The starting design is a nanobody directed at a RES domain-containing protein from a Deltaproteobacteria bacterium.

Target sequence: MIRAWRIVNARNTTTAFSGDGSRRSGGRWNSRGYRAVYLADSLALATLEVMVHGVSYATLQNYVCIVATIPKKIIQEVDLKSLPRNWQDDLPPAEVRELGDRWLNEQKSAALKVPSAVIPVEFNYVLNPRHKDFRKIEIAEPLSLVFDKRLFGPRQY

Starting nanobody: QVQLVETGGGLVQAGGSLRLSCAASGNTSSVFAIGWFRQAPGKQRELVAAIMSSGGTGYADSVKGRFTISRDNTKGSVYLQMNSLKPEDTAVYYCAALEQGPRTTIQIYWGRGTQVTVSS

Residues are numbered sequentially along each chain, without an antibody numbering scheme. None of these binders has been made or assayed, and all structures and binding effects are predictions.

The nanobody lies against a largely nonpolar, helical surface. Its CDR2 and framework cover target Leu48, Met51 and Val52, with CDR2 also reaching target Ile119 and Glu122. CDR3 runs alongside the target loop from Leu143 to Phe147, pairing with its backbone. Each trial is compared with the parent sequence, the best design up to that point.

## Trial 1: position 104

The first replacement is threonine 104 to asparagine in CDR3. The threonine rests on target Cys65 and Leu143 and hydrogen-bonds to the backbone of target Ser144. The predicted effect on binding is neutral, and the parent sequence stands. Asparagine only grazes these residues, suggesting that the threonine's contacts are dispensable.

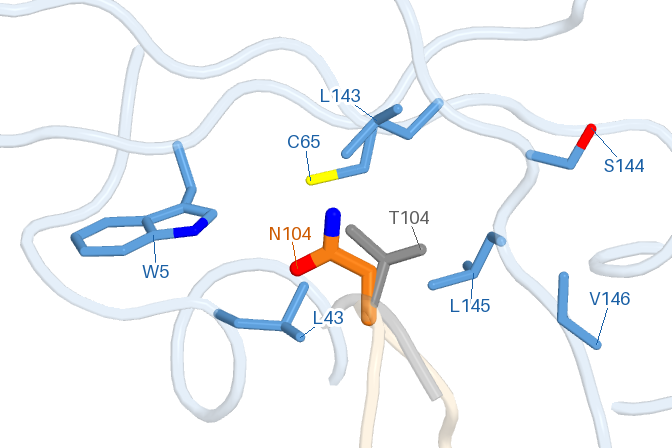
Threonine 104 to asparagine near target Cys65, Leu143 and Ser144, with the old side chain gray, the new one orange and target residues blue. Each close-up shows one of several predicted models, with close polar atoms joined by dashes; the text counts only contacts that most of the models share.

## Trial 2: position 52

This trial changes methionine 52 to tyrosine in CDR2, where it lies against target Leu48 and Ile119. Predicted binding gets worse. Tyrosine keeps both contacts, and binder Trp110 gains one with target Gln156, so the contacts do not explain the loss. A rigid ring may fit less comfortably than a flexible chain.

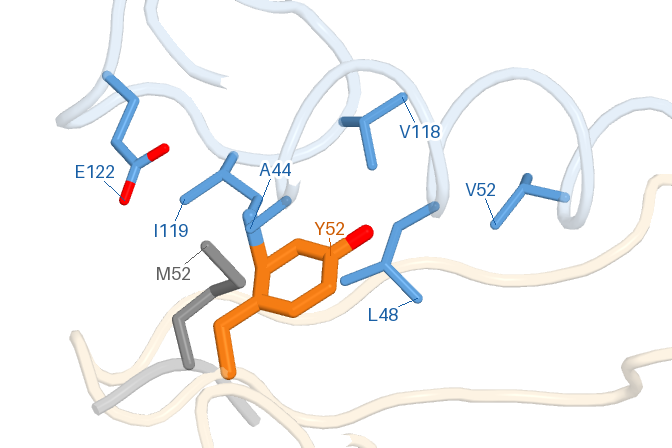
Methionine 52 to tyrosine near target Leu48 and Ile119.

## Trial 3: position 56

The replacement is glycine 56 to serine, at a CDR2 position that skims target Ile119 and Val121. The binder is predicted to grip less well. Serine adds only a glancing contact with target Glu122, whose hydrogen bond to binder Ser54 disappears. Even a small side chain may disturb this turn.

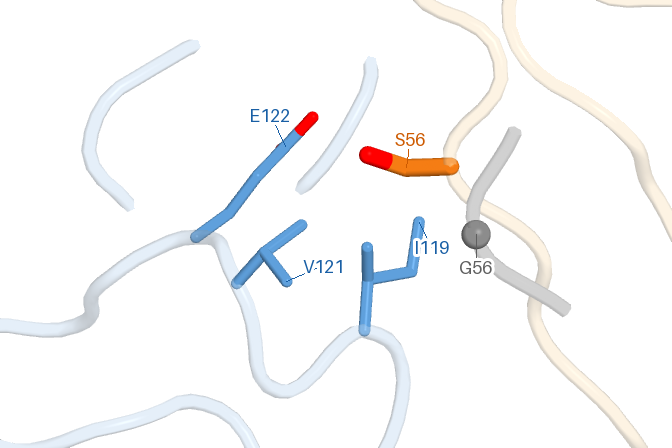
Glycine 56 to serine near target Ile119, Val121 and Glu122.

## Trial 4: positions 33 and 103

Alanine 33 to leucine in CDR1 accompanies arginine 103 to leucine in CDR3. The alanine brushes target Leu48, while the arginine has no lasting contact. The variant shows a loss in computed affinity. Leu33 now presses on target Leu48, and Leu103 remains unengaged. Crowding or an exposed nonpolar side chain could be responsible, but the effects cannot be separated.

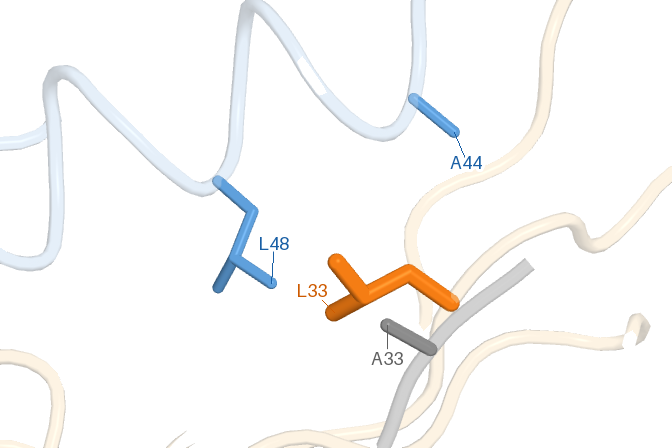
Alanine 33 to leucine near target Ala44 and Leu48.

## Trial 5: position 52

Next comes methionine 52 to leucine, at the contact with target Leu48 and Ile119. This replacement would probably compromise binding. Leucine retains both partners and also meets target Glu122. Nonpolar character alone seems insufficient, perhaps because a branched chain adapts less readily than methionine.

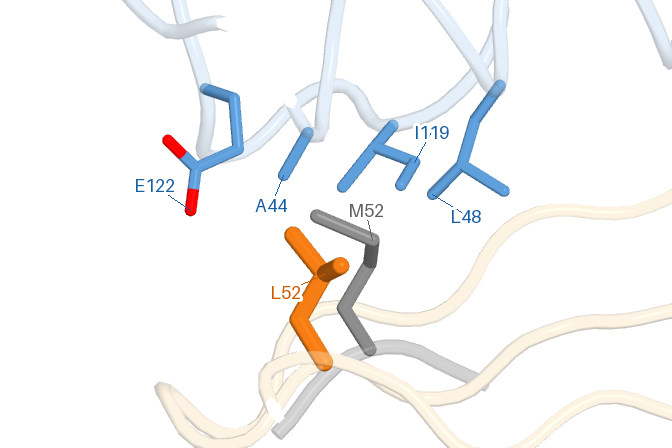
Methionine 52 to leucine near target Leu48, Ile119 and Glu122.

## Trial 6: position 52

The same contact with target Leu48 and Ile119 is altered by methionine 52 to glutamine. The result is expected to be a far looser binder, and no reliable bound arrangement emerges. Glutamine resembles methionine in length and flexibility, but its polar amide is probably costly to bury between these hydrocarbon side chains.

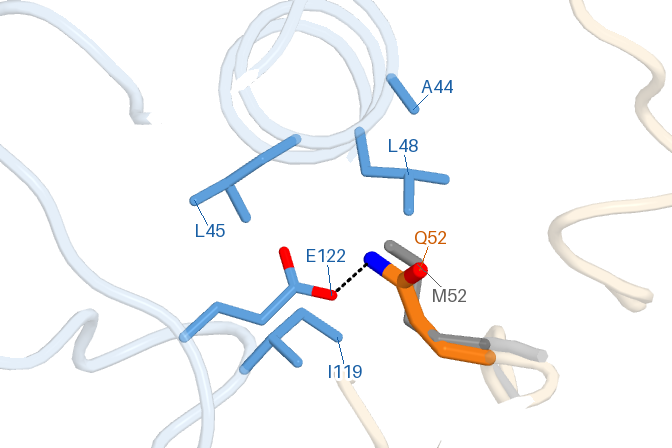
Methionine 52 to glutamine near target Leu48 and Ile119.

## Trial 7: position 58

This trial changes glycine 58 to proline in CDR2, where the glycine makes only faint contact with target Val118 and Ile119. The predicted outlook is positive, and the variant becomes the parent sequence. Proline settles against target Leu48 and Ile119. Binder Arg45 also gains a backbone hydrogen bond with target Tyr57, and binder Asp61 a hydrogen bond with target His53. The ring plausibly fills a nonpolar gap while stiffening the backbone.

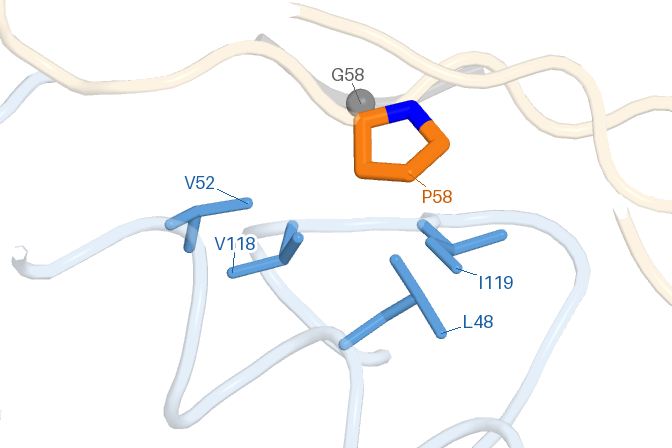
Glycine 58 to proline near target Leu48, Val118 and Ile119.

## Trial 8: position 32

In CDR1, phenylalanine 32 to asparagine replaces a ring that covers target Ala44 and Leu48. Modelled binding weakens. Asparagine reaches only Ala44, and new hydrogen bonds from binder Gln100 to the backbone of target Leu43 and Ala44 apparently fail to compensate for the lost nonpolar cover.

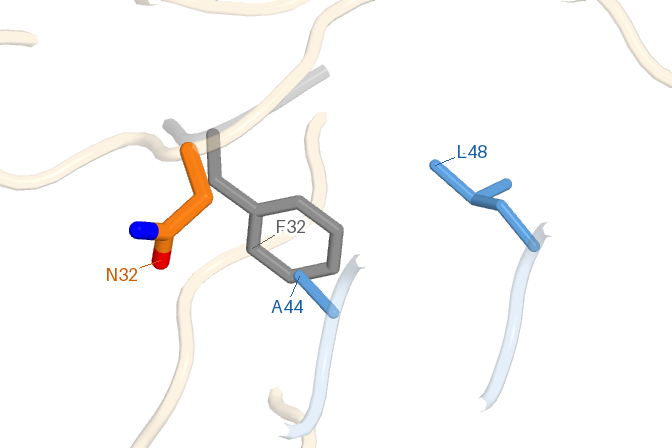
Phenylalanine 32 to asparagine near target Ala44 and Leu48.

## Trial 9: positions 98 and 104

Leucine 98 to tyrosine is paired with threonine 104 to leucine, both in CDR3. Leu98 grazes target Leu48, while Thr104 contacts target Cys65 and Leu143 and bonds to the backbone of target Ser144 and Val146. The predicted grip is far worse, with no dependable placement on the target. Either larger side chain might displace the loop, and neither can be singled out.

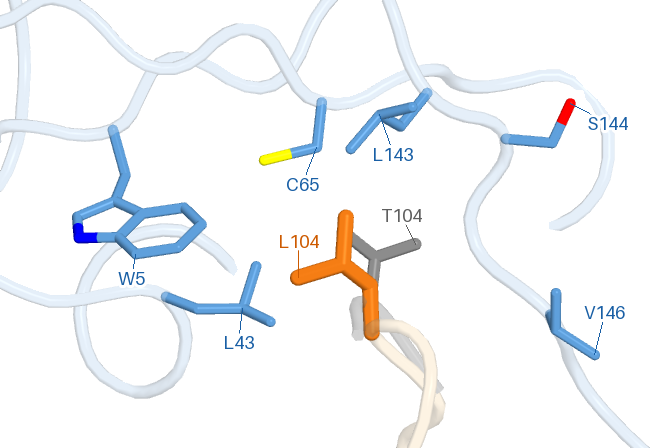
Threonine 104 to leucine near target Cys65, Leu143, Ser144 and Val146.

## Trial 10: position 108

The replacement is isoleucine 108 to leucine, at a CDR3 contact with target Tyr57 and Phe147. Computed affinity is essentially unchanged, and the parent sequence stays. Leucine keeps Tyr57, loses Phe147 and gains a backbone bond with target Asp148, while binder Asp61 loses its bond to target His53. These similarly sized side chains appear interchangeable here.

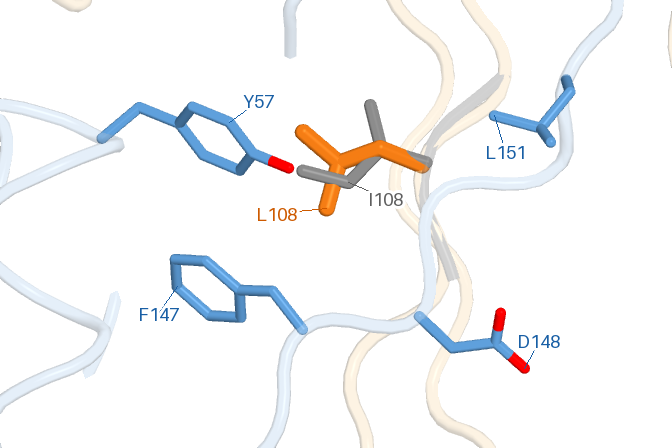
Isoleucine 108 to leucine near target Tyr57, Phe147 and Asp148.

## Trial 11: positions 104 and 106

Threonine 104 to asparagine is combined with isoleucine 106 to valine. Thr104 lies by target Cys65 and Leu143, bonding to the target loop. Ile106 contacts target Leu43, Thr47 and Phe147 and pairs with the backbone of target Val146 and Asp148. Binding would probably improve, and both replacements enter the parent sequence.

Asn104 hydrogen-bonds to target Trp5. Val106 keeps target Leu43 and Thr47, adds Leu145 and now pairs with the backbone of Phe147, while the bond from binder Asp61 to target His53 is lost. CDR3 appears to shift along the target loop. Asparagine alone was neutral in an earlier parent sequence, so valine may be needed, but its effect is not isolated.

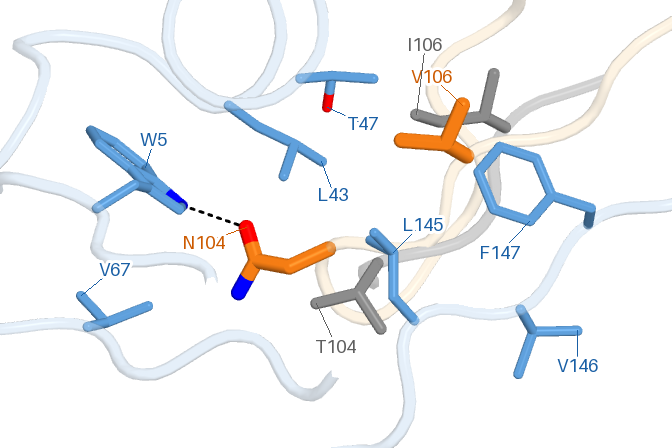
Threonine 104 to asparagine and isoleucine 106 to valine near target Trp5, Leu43, Thr47, Leu145 and Phe147.

## Trial 12: positions 58 and 108

This trial joins proline 58 to threonine with isoleucine 108 to threonine. The proline rests on target Leu48 and Ile119, the isoleucine on target Tyr57. The pair likely makes a looser binder. Thr58 contacts target Val52 and Val118 instead, Thr108 adds a hydrogen bond to target Tyr57, and binder Phe32 leaves target Leu48. Reduced nonpolar cover is a plausible cause, though neither replacement is isolated.

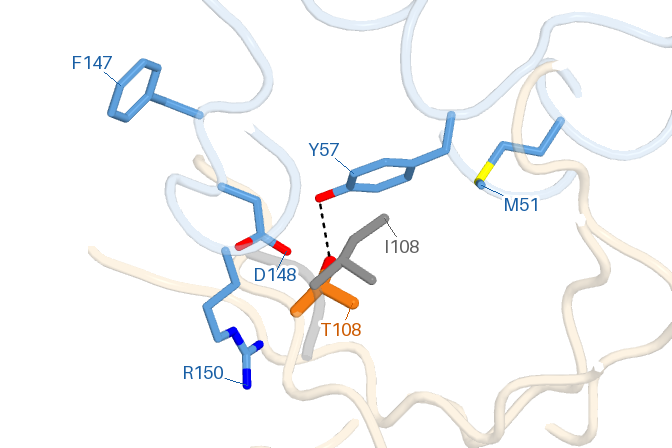
Isoleucine 108 to threonine near target Met51, Tyr57 and Phe147.

## Trial 13: positions 32 and 109

Phenylalanine 32 to tyrosine accompanies tyrosine 109 to phenylalanine. Phe32 covers target Ala44 and Leu48, whereas Tyr109 in CDR3 has no persistent partner. The predicted outlook is strongly negative. Tyr32 retains only Ala44, and Phe109 meets target Leu151. Despite gains elsewhere, binder Met52, Pro58 and Val106 lose target Ala44, Leu48 and Thr47, respectively. The binder may be unseated from the helix, although which replacement does this is unresolved.

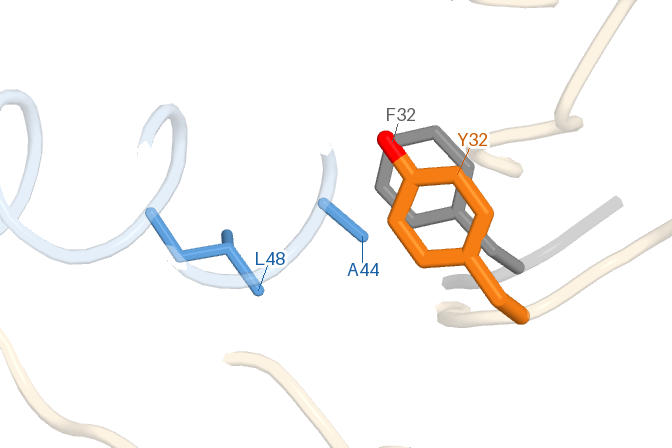
Phenylalanine 32 to tyrosine near target Ala44 and Leu48.

## Trial 14: position 52

Methionine 52 to tyrosine returns in a parent sequence where the methionine touches target Ala44 as well as Leu48 and Ile119. Predicted binding becomes far worse, and the complex cannot be modelled with confidence. The more enclosed site may leave even less room for a ring.

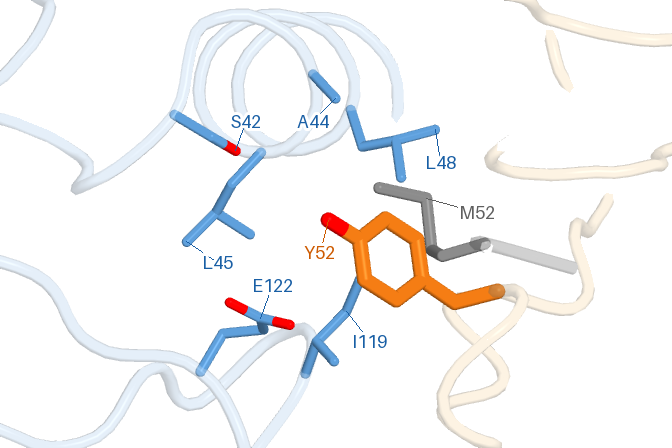
Methionine 52 to tyrosine near target Ala44, Leu48 and Ile119.

## Trial 15: position 108

The replacement is isoleucine 108 to phenylalanine, where the isoleucine rests on target Tyr57. The binder is predicted to grip better, and this variant becomes the parent sequence. The ring spans target Met51, Tyr57, Leu60 and Val146. Binder Arg103 also gains target Leu143, while binder Phe32 loses target Leu48. Phenylalanine probably fills a nonpolar hollow that isoleucine and leucine only partly occupy.

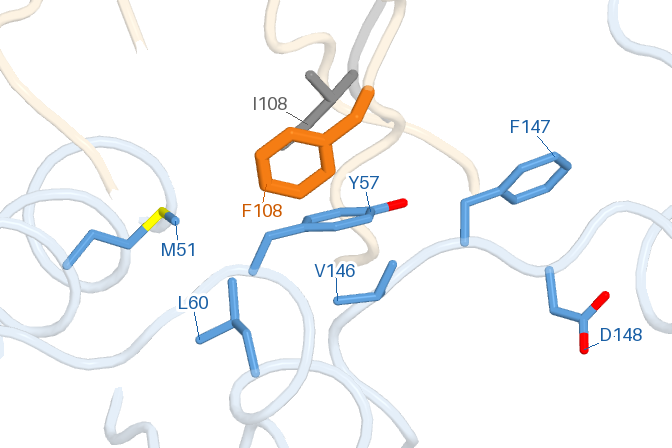
Isoleucine 108 to phenylalanine near target Met51, Tyr57, Leu60 and Val146.

## Trial 16: position 27

Asparagine 27 to aspartate alters a CDR1 residue with no stable target contact. Computed affinity stays about level, and the replacement is not retained. Aspartate is likewise unengaged, so its charge presumably matters little.

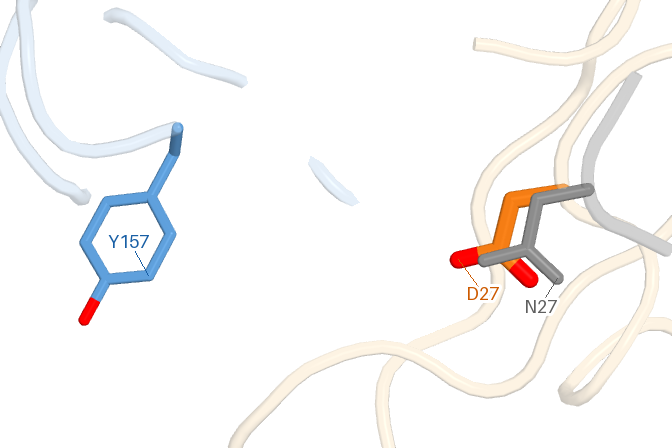
Asparagine 27 to aspartate, shown with target Tyr157.

## Trial 17: positions 52 and 106

Methionine 52 to tyrosine is paired with valine 106 to phenylalanine. Met52 contacts target Ala44, Leu48 and Ile119. Val106 sits among target Leu43, Thr47 and Leu145, with backbone bonds to the target loop. Binding would probably be severely compromised, and no credible complex is obtained. Tyrosine alone was already damaging, so the effect of Phe106 remains unknown.

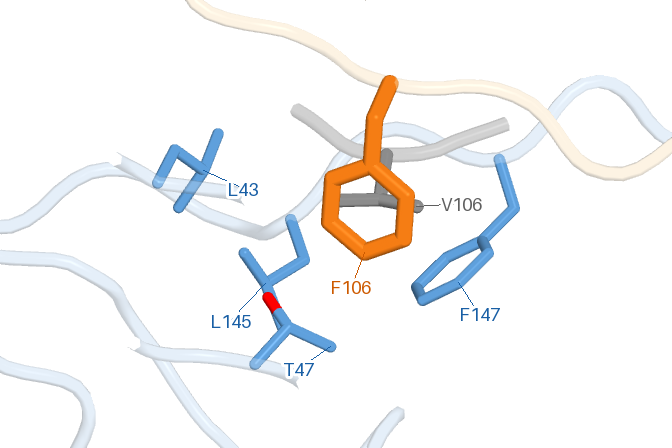
Valine 106 to phenylalanine near target Leu43, Thr47, Leu145 and Phe147.

## Trial 18: position 109

Tyrosine 109 to histidine changes a residue without sustained target contact. The binder is likely neither tighter nor looser, and the parent sequence stands. Histidine also finds no regular partner, suggesting that this side chain contributes little.

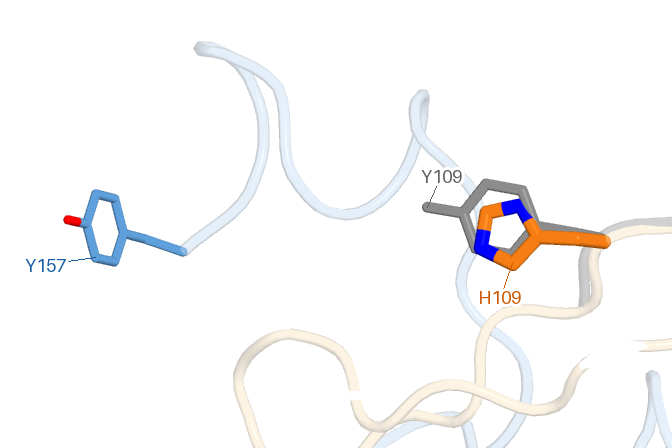
Tyrosine 109 to histidine, shown with target Tyr157.

## The resulting design

The best design comes from trial 15 and carries Pro58, Asn104, Val106 and Phe108. It is predicted to bind far better than the starting nanobody, with a confidently modelled interface.

Final nanobody: QVQLVETGGGLVQAGGSLRLSCAASGNTSSVFAIGWFRQAPGKQRELVAAIMSSGGTPYADSVKGRFTISRDNTKGSVYLQMNSLKPEDTAVYYCAALEQGPRNTVQFYWGRGTQVTVSS

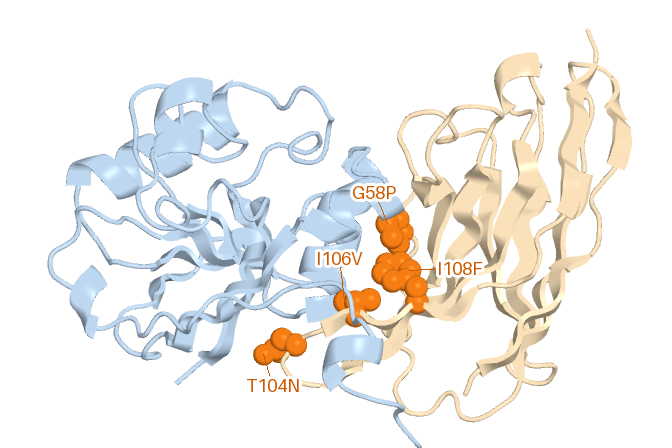
The final complex, with the target pale blue, the binder pale orange and side chains that differ from the start as orange spheres.

## What the target favors

The predictions favor well-fitted nonpolar cover of the target surface around Leu48 and Ile119. Binder position 52 prefers flexible methionine to the aromatic, branched and polar alternatives tried, and position 58 benefits from proline. Phenylalanine is favored at binder position 32, beside target Ala44, and at 108, among target Met51, Tyr57, Leu60 and Val146.

In CDR3, the favored pairing is a compact Val106, bonded to the backbone of target Leu145 and Phe147, with a polar Asn104 reaching target Trp5. Binder Gly56 is best preserved, along with the neighboring bond from Ser54 to target Glu122, whereas positions 27 and 109 tolerate the single replacements tried. The predictions discourage trading nonpolar cover for polar groups, even when hydrogen bonds appear, and adding bulk where the fit is already close.